Client: Which surface of the target does this minibinder cover? The target is a DUF86 domain-containing protein from Armatimonadota.

Target sequence: MRPETAAALFDMSRAAERIAEVMYGVTLEGFRSQWIIQSAVERQFEILGEALVRVREFERPIYERIPDAAKIIGLRNIIIHGYDSVDPAILWAIVEDRLGELRALLEALLEEARKQGL

Starting binder, 68 residues: SLAQKKQLFAFLAASDDDDDDEAALAGTEEGFEKFLARNEKFLKRYFINDPEKFAEYKEIFREMWKSQ

Backbone model:
Amino acid sequence: MRPETAAALFDMSRAAERIAEVMYGVTLEGFRSQWIIQSAVERQFEILGEALVRVREFERPIYERIPDAAKIIGLRNIIIHGYDSVDPAILWAIVEDRLGELRALLEALLEEARKQGL
Amino acid sequence: SLAQKKQLFAFLAASDDDDDDEAALAGTEEGFEKFLARNEKFLKRYFINDPEKFAEYKEIFREMWKSQ
């Protein structure tokens, strides 16, 4: 694994951990009512998507191991190019549906990097 | 809003560029049925307890799908 790839995976894992922490125990109704949390989650998804683009650029075989990677990058593009803020229901549903699996995979990939001295 | 519906469609439709089977089904009813099936879990969560809203969005998504 290339050092640039390991650094990008670490950035992804940190962003995903921050999202999981701030969303823990948060209902959709609670999320809709808290614009500060929405803004924080949007920023972390943007960071996550940008790092994922770097993984694709540096090591395509590792990128291809990340399920729904295209949707994560697509979300980042919606965030940075949107006229309005992203619908909180979209962000909440992604967290509930996909974030746990992504975090587990990132941890496994980072363990591979550690075994290689990265 | 129409912008939010476009956001949701763009998110649900995102795929890697090299999926040749999905490209062959672009704009088709078979492709739309597969689009719905692969997003079933997300759509159930997003439209929980609101089947009328889901029906409305589904028709809007169908039109967006056909314009590909």

Consultant: A mostly helical patch, where the target's hydrophobic I78, I90, A93 and I94 lie among its charged K71, D87 and D97. The binder covers it mainly with Q7, L8 and F11 on helix 1, and N39, K41, F42, R45 and Y46 on helix 3. Every structure here is predicted, and every binding outcome is inferred from those models rather than measured.

Client: With that design as the template, what does L12->Y/A14->L do?

Consultant: Computed binding goes down sharply. In the template, L12 on helix 1 grazes target K71, and A14 in the following loop rests against it. The candidate has no reliable bound pose. Larger side chains may crowd that lysine, though the two effects cannot be separated here.

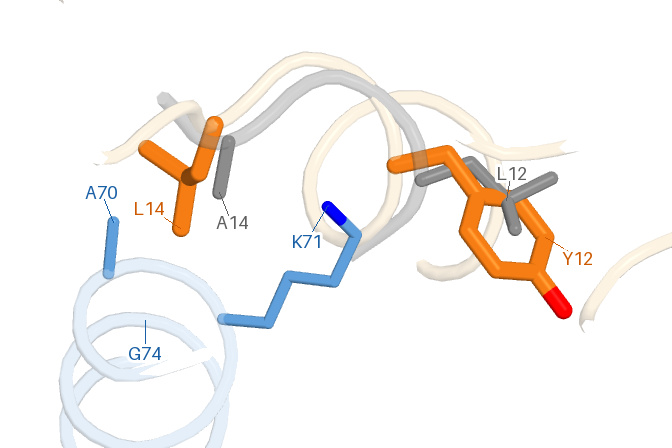
L12->Y/A14->L beside target A70, K71 and G74, with old side chains gray, new ones orange and target residues blue. These views use one predicted model apiece and draw its polar contacts as dashes; the text follows the consensus of the predictions, so the two can differ.

Client: What about K66->L, on helix 4?

Consultant: It ranks about the same, so the template stays. Neither lysine nor leucine keeps a contact with the target there. Elsewhere, binder K41 comes near the similarly charged target R98.

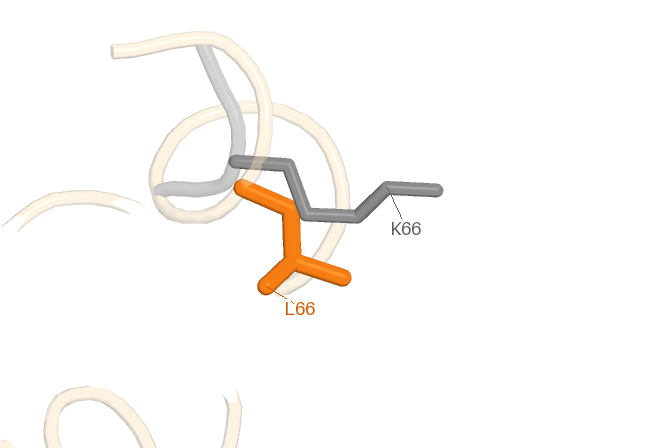
K66->L, with no target residue near enough to draw.

Client: And F42->I/R45->P, on helix 3?

Consultant: That is predicted to bind far worse. Binder F42 lies on target I90, A93 and I94, while R45 runs along target W92, A93 and E96 and forms a salt bridge with D97. The candidate cannot be placed with confidence. Isoleucine removes the ring, and proline removes the charge and may disrupt the helix; either could be responsible.

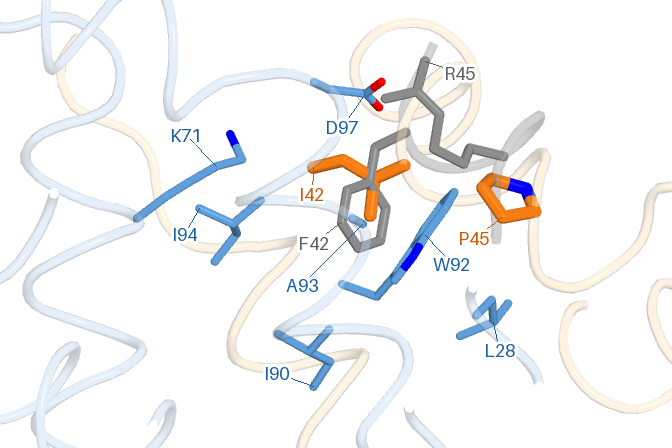
F42->I/R45->P with target residues including I90, W92, A93, I94 and D97.

Client: How does Q7->A fare on helix 1?

Consultant: It ranks far worse. Binder Q7 leans on target I78 and hydrogen-bonds to the backbone of target D87. A methyl group has neither that reach nor a polar tip, which may be why no dependable pose emerges.

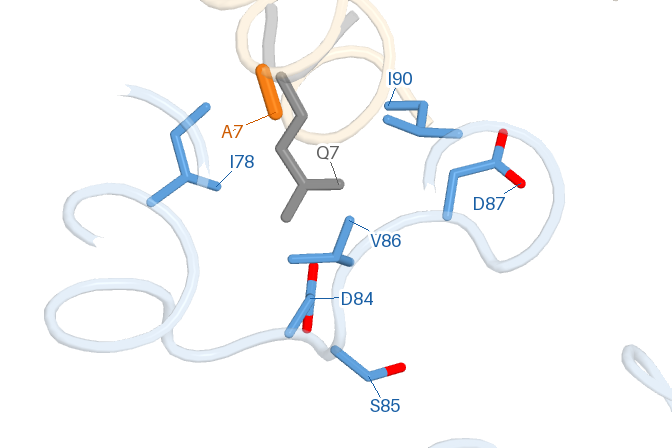
Q7->A near target I78, V86, D87 and I90.

Client: What happens with Q7->L/F42->Y?

Consultant: It is inferior by the score, and its placement is uncertain. Leucine cannot make glutamine's hydrogen bond to target D87, and tyrosine brings a hydroxyl to a ring that sits on nonpolar target I90, A93 and I94. Both are plausible costs.

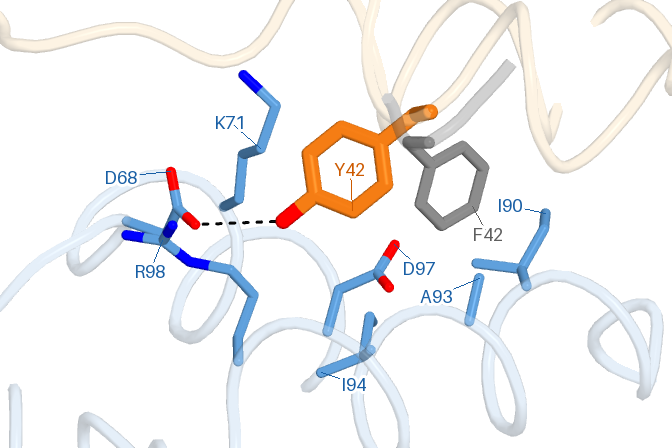
F42->Y with target residues including I90, A93, I94 and D97.

Client: And L12->E alone?

Consultant: Computed binding goes down. Since binder L12 brushes target K71, a glutamate might seem a natural partner, but no trustworthy pose supports that pairing. The contacts do not explain the loss.

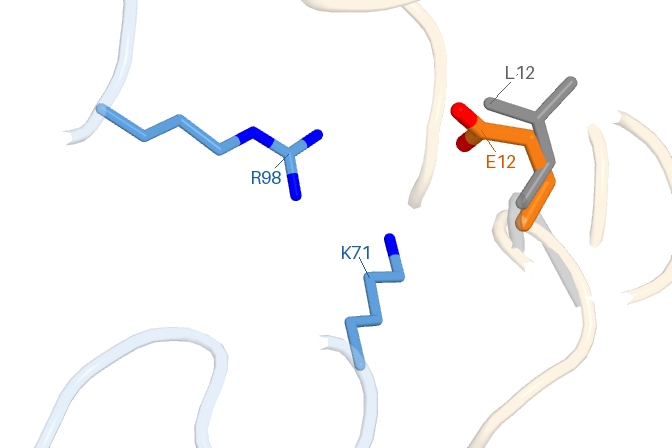
L12->E near target K71 and R98.

Client: What does N39->L do on helix 3?

Consultant: It is predicted to bind much worse. Binder N39 hydrogen-bonds to target K71; leucine is similar in size but cannot accept that bond, and the candidate finds no settled pose. This template seems to favor a polar group beside the lysine.

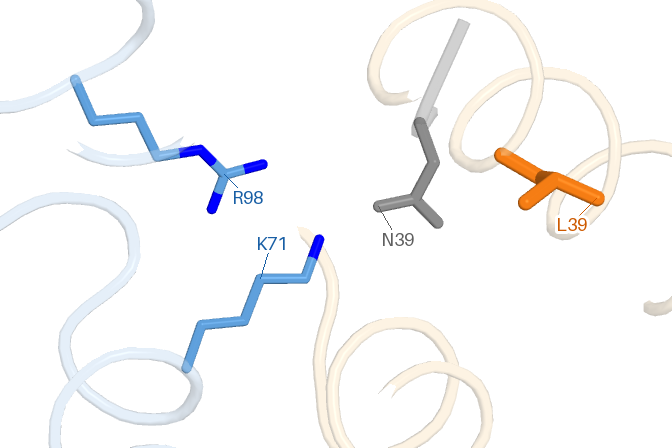
N39->L, overlaid on the earlier design's pose, with target K71 and R98.

Client: How about Q7->A/S15->D?

Consultant: It ranks worse, with no convincing bound arrangement. Alanine again removes the side chain that bonds to target D87, while aspartate replaces a loop serine that only skims target A70. The drop is milder than with Q7->A alone, but the contacts cannot say why.

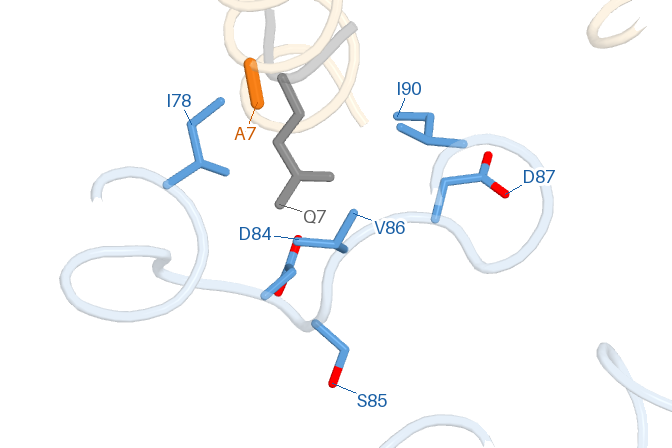
Q7->A with target I78, I90 and the loop from D84 to D87.

Client: And F11->A/D16->E?

Consultant: Computed binding falls steeply, and the pose becomes unreliable. Binder F11 on helix 1 nestles against target K71, I90 and I94, and binder D16 in the loop touches and hydrogen-bonds to target Y63. Losing the ring probably leaves a hydrophobic gap, although lengthening the acid could also matter.

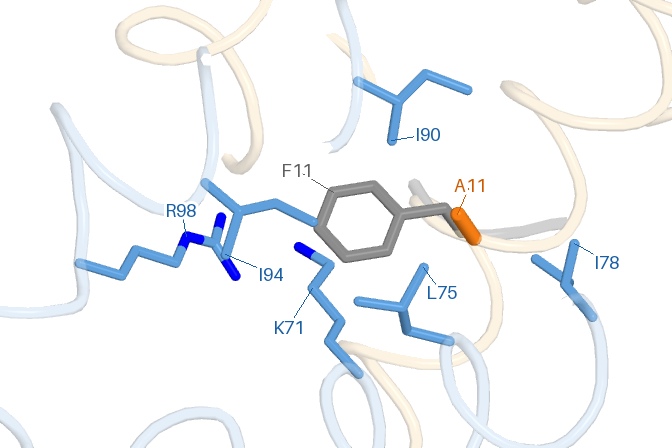
F11->A, overlaid on the earlier design's pose, near target K71, L75, I90 and I94.

Client: What comes of L12->W?

Consultant: It is far inferior by the score. Leucine's light touch on target K71 gives way to a candidate with no clear placement. Bulk may contribute, but glutamate also ranks worse, so leucine may support the binder's own local structure.

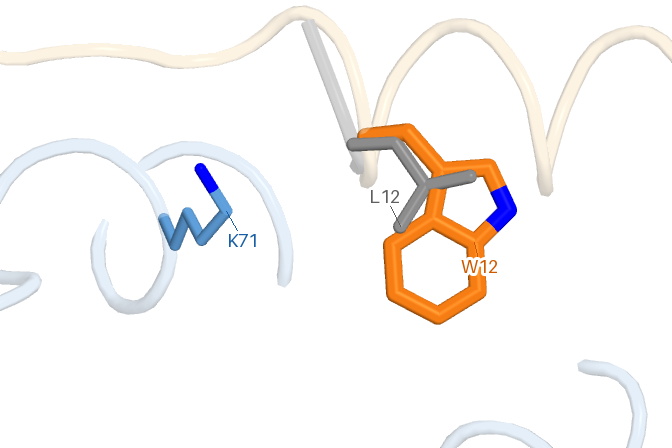
L12->W beside target K71.

Client: What about K41->R, on helix 3?

Consultant: It is predicted to bind better and becomes the template. Lysine simply rests on target D97. Arginine keeps that contact, hydrogen-bonds to the D97 backbone and forms salt bridges with target D97 and E101. Its broad guanidinium group can engage several oxygens at once, which apparently outweighs the nearby positive charge of target R98.

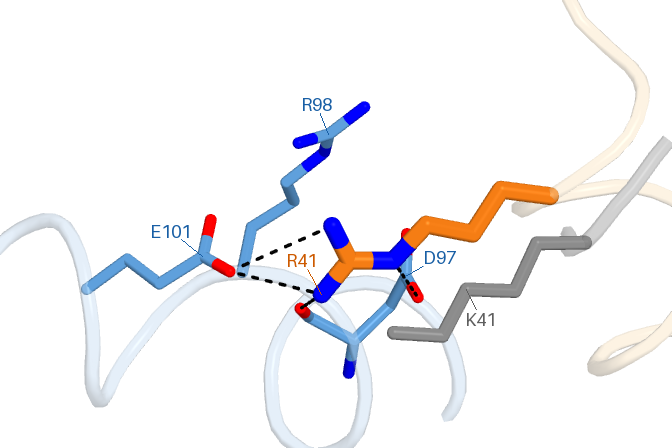
K41->R with target D97, R98 and E101.

Client: And R45->K/I48->L?

Consultant: Computed binding goes up greatly, and both edits join the template. In the loop after helix 3, I48 has no lasting target contact, whereas L48 reaches target L28 and W92. Binder K45 lies along target A93, E96 and D97, giving up arginine's W92 contact and D97 salt bridge. Binder Y46 also settles against target D87. Leucine's shape may suit this hydrophobic edge, but neither edit is tested alone.

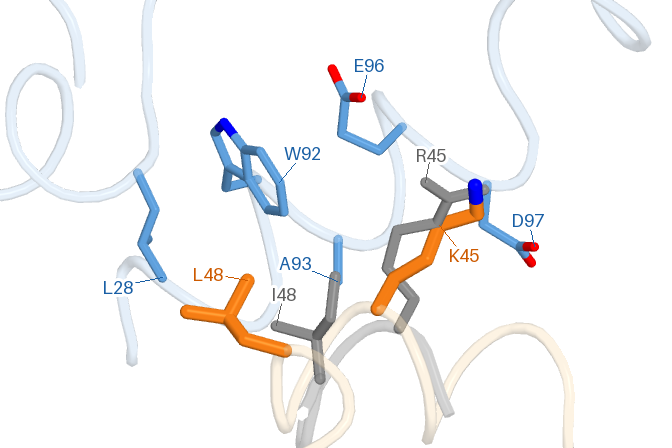
R45->K/I48->L with target L28, W92, A93, E96 and D97.

Client: How does the loop edit S15->V do?

Consultant: It ranks level with the template and is not kept. Valine, like serine, hardly meets target A70. Binder D18 gains a salt bridge with target R60 while binder L48 leaves target L28, changes that may offset each other.

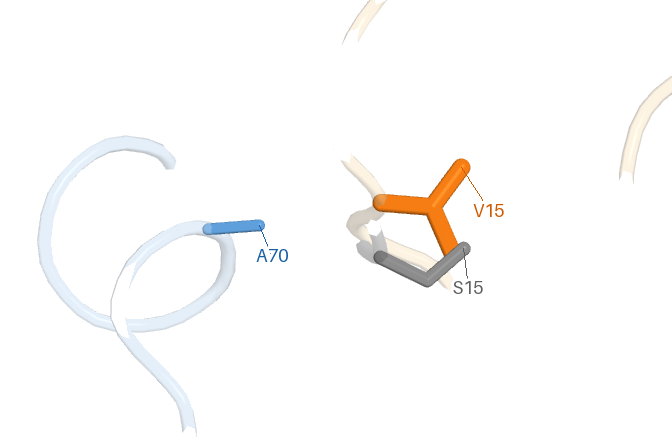
S15->V beside target A70.

Client: What about R41->K/F42->V?

Consultant: It ranks far worse and has no credible pose. Lysine undoes the favorable arginine that pairs with target D97 and E101, and valine is probably too short to span target I90, A93 and I94 as phenylalanine does. Their shares of the loss are unknown.

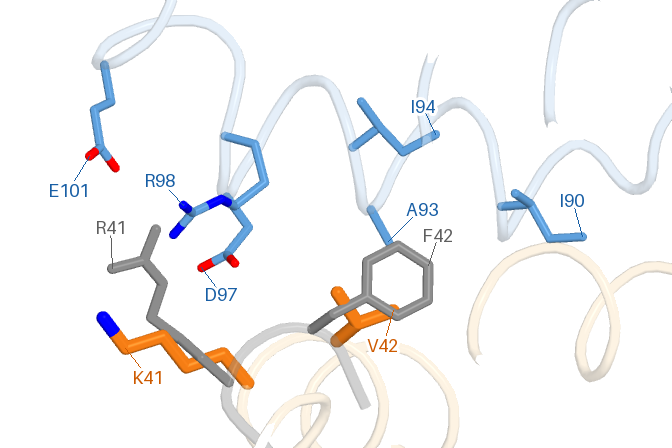
R41->K/F42->V near target I90, A93, I94, D97 and E101.

Client: And F42->L/Y46->I, both on helix 3?

Consultant: That is predicted to bind far worse. Binder L42 touches target A93 and D97 but misses I90 and I94, which phenylalanine covers. Binder Y46 hydrogen-bonds to target D87 and lies against D87, A89 and I90; isoleucine reaches only target A93. Binder N39 also loses its bond to target K71, and L48 leaves target L28 and W92. New backbone hydrogen bonds from binder L12 and A14 to target K71, and a salt bridge from K45 to target D97, do not compensate. Hydrophobic character alone seems insufficient here without the reach of the rings.

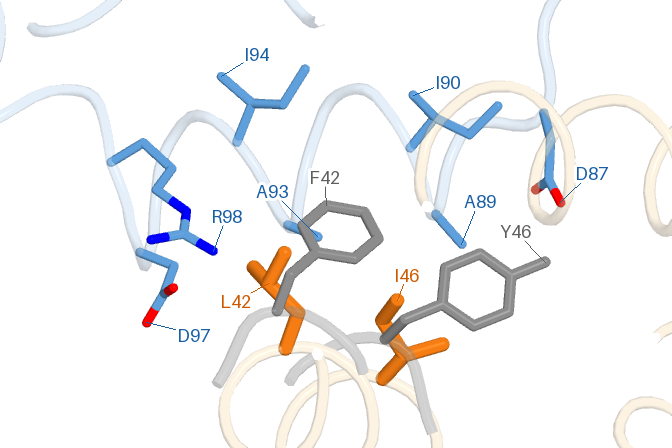
F42->L/Y46->I near target D87, A89, I90, A93 and I94.

Client: What does R38->E do on that helix?

Consultant: Computed binding is essentially unchanged, so the template stays. Arginine sits near the likewise positive target K71; glutamate removes that repulsion and just grazes target R98. Binder D16 and D18 gain salt bridges with target R56 and R60, respectively, but N39 loses its bond to target K71. The gains and loss may cancel.

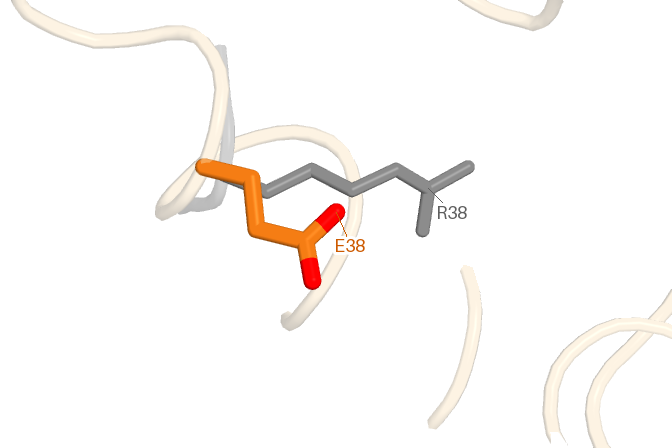
R38->E, with no target residue close enough to show.

Client: How about S15->V/A37->K/R38->E/N49->D?

Consultant: This candidate is superior by the score and becomes the template. Binder V15 still skims target A70, and position 37 on helix 3 has no steady contact before or after. E38 trades proximity to target K71 for a faint touch on R98. In the loop, D49 just reaches target L28 and R32, where asparagine holds no contact. Binder D18 gains its bridge to target R60, while N39 loses target K71 and L48 loses target L28.

S15->V and R38->E are each neutral alone, which points to the other edits or the combination. Attraction between binder D49 and target R32 is possible, but the contacts do not settle it.

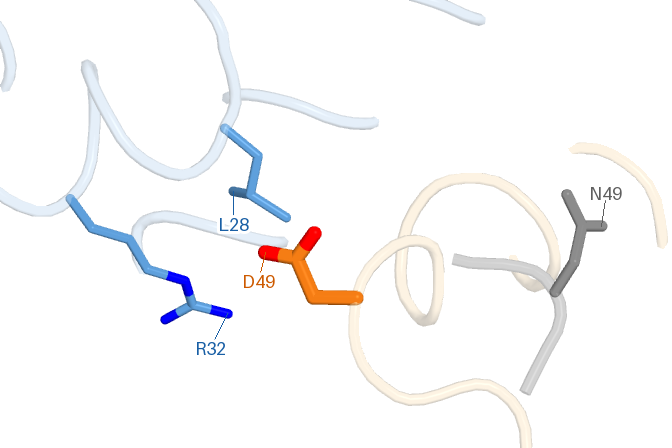
N49->D near target L28 and R32, with the old binder overlaid on the new pose.

Client: And Q7->A/R41->K?

Consultant: Computed binding goes down sharply. In this template, Q7 touches target I78, V86 and I90 and bonds to the D87 backbone; alanine retains only I78. K41 holds none of arginine's contacts with target D97 and E101. Binder F11 and F42 also lose target I90, and K45 loses target A93, suggesting that the edited positions help seat the hydrophobic center.

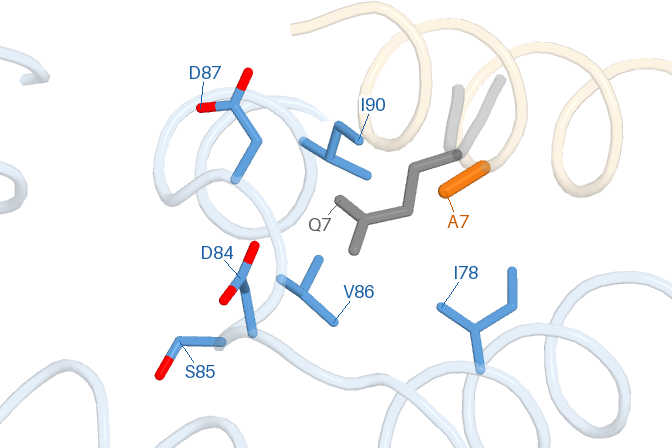
Q7->A beside target I78, V86, D87 and I90.

Client: What happens with F42->Q?

Consultant: It ranks far worse. Phenylalanine covers target I90, A93, I94 and D97, whereas glutamine yields no reliable pose. This edit isolates position 42, and a flexible polar amide appears to be a poor substitute for a ring on that largely nonpolar surface.

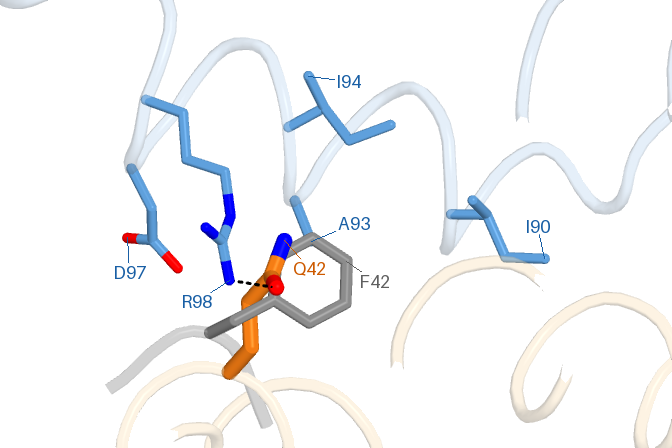
F42->Q with target I90, A93, I94, D97 and R98.

Client: Which design ranks best overall?

Consultant: The one carrying S15->V/A37->K/R38->E/K41->R/R45->K/I48->L/N49->D. It is predicted to bind far better than the start, and its interface is modelled with confidence.

Its sequence: SLAQKKQLFAFLAAVDDDDDDEAALAGTEEGFEKFLKENERFLKKYFLDDPEKFAEYKEIFREMWKSQ

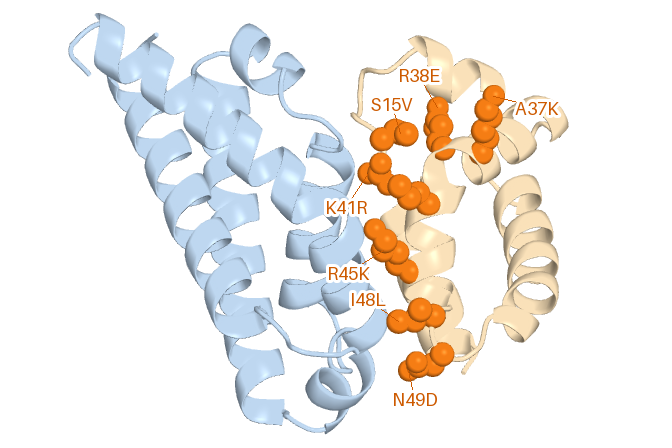
The final complex, with the target pale blue, the binder pale orange and side chains that differ from the start as orange spheres.

Client: So what does this target want from a binder?

Consultant: The predictions favor an aromatic center with polar anchors around it. Binder F11, F42 and Y46, joined by L8, cover the area around target I90, with Y46 also bonding to target D87. The evidence is most direct for phenylalanine at 42, since F11 and Y46 change only alongside other edits.

Around that center, they favor glutamine at 7 for the backbone of target D87, arginine at 41 for target D97 and E101, and lysine at 45 together with leucine at 48, which meets target W92. The binder's acidic D16 and D18 meet target Y63 and R60, though extra salt bridges do not always raise computed binding.

They argue against shrinking the central rings, making position 42 polar, shortening Q7, or replacing L12 with an aromatic or acidic residue. Proline in helix 3 is suspect, and leucine at 39 is disfavored, even though the best design does without the hydrogen bond from N39 to target K71.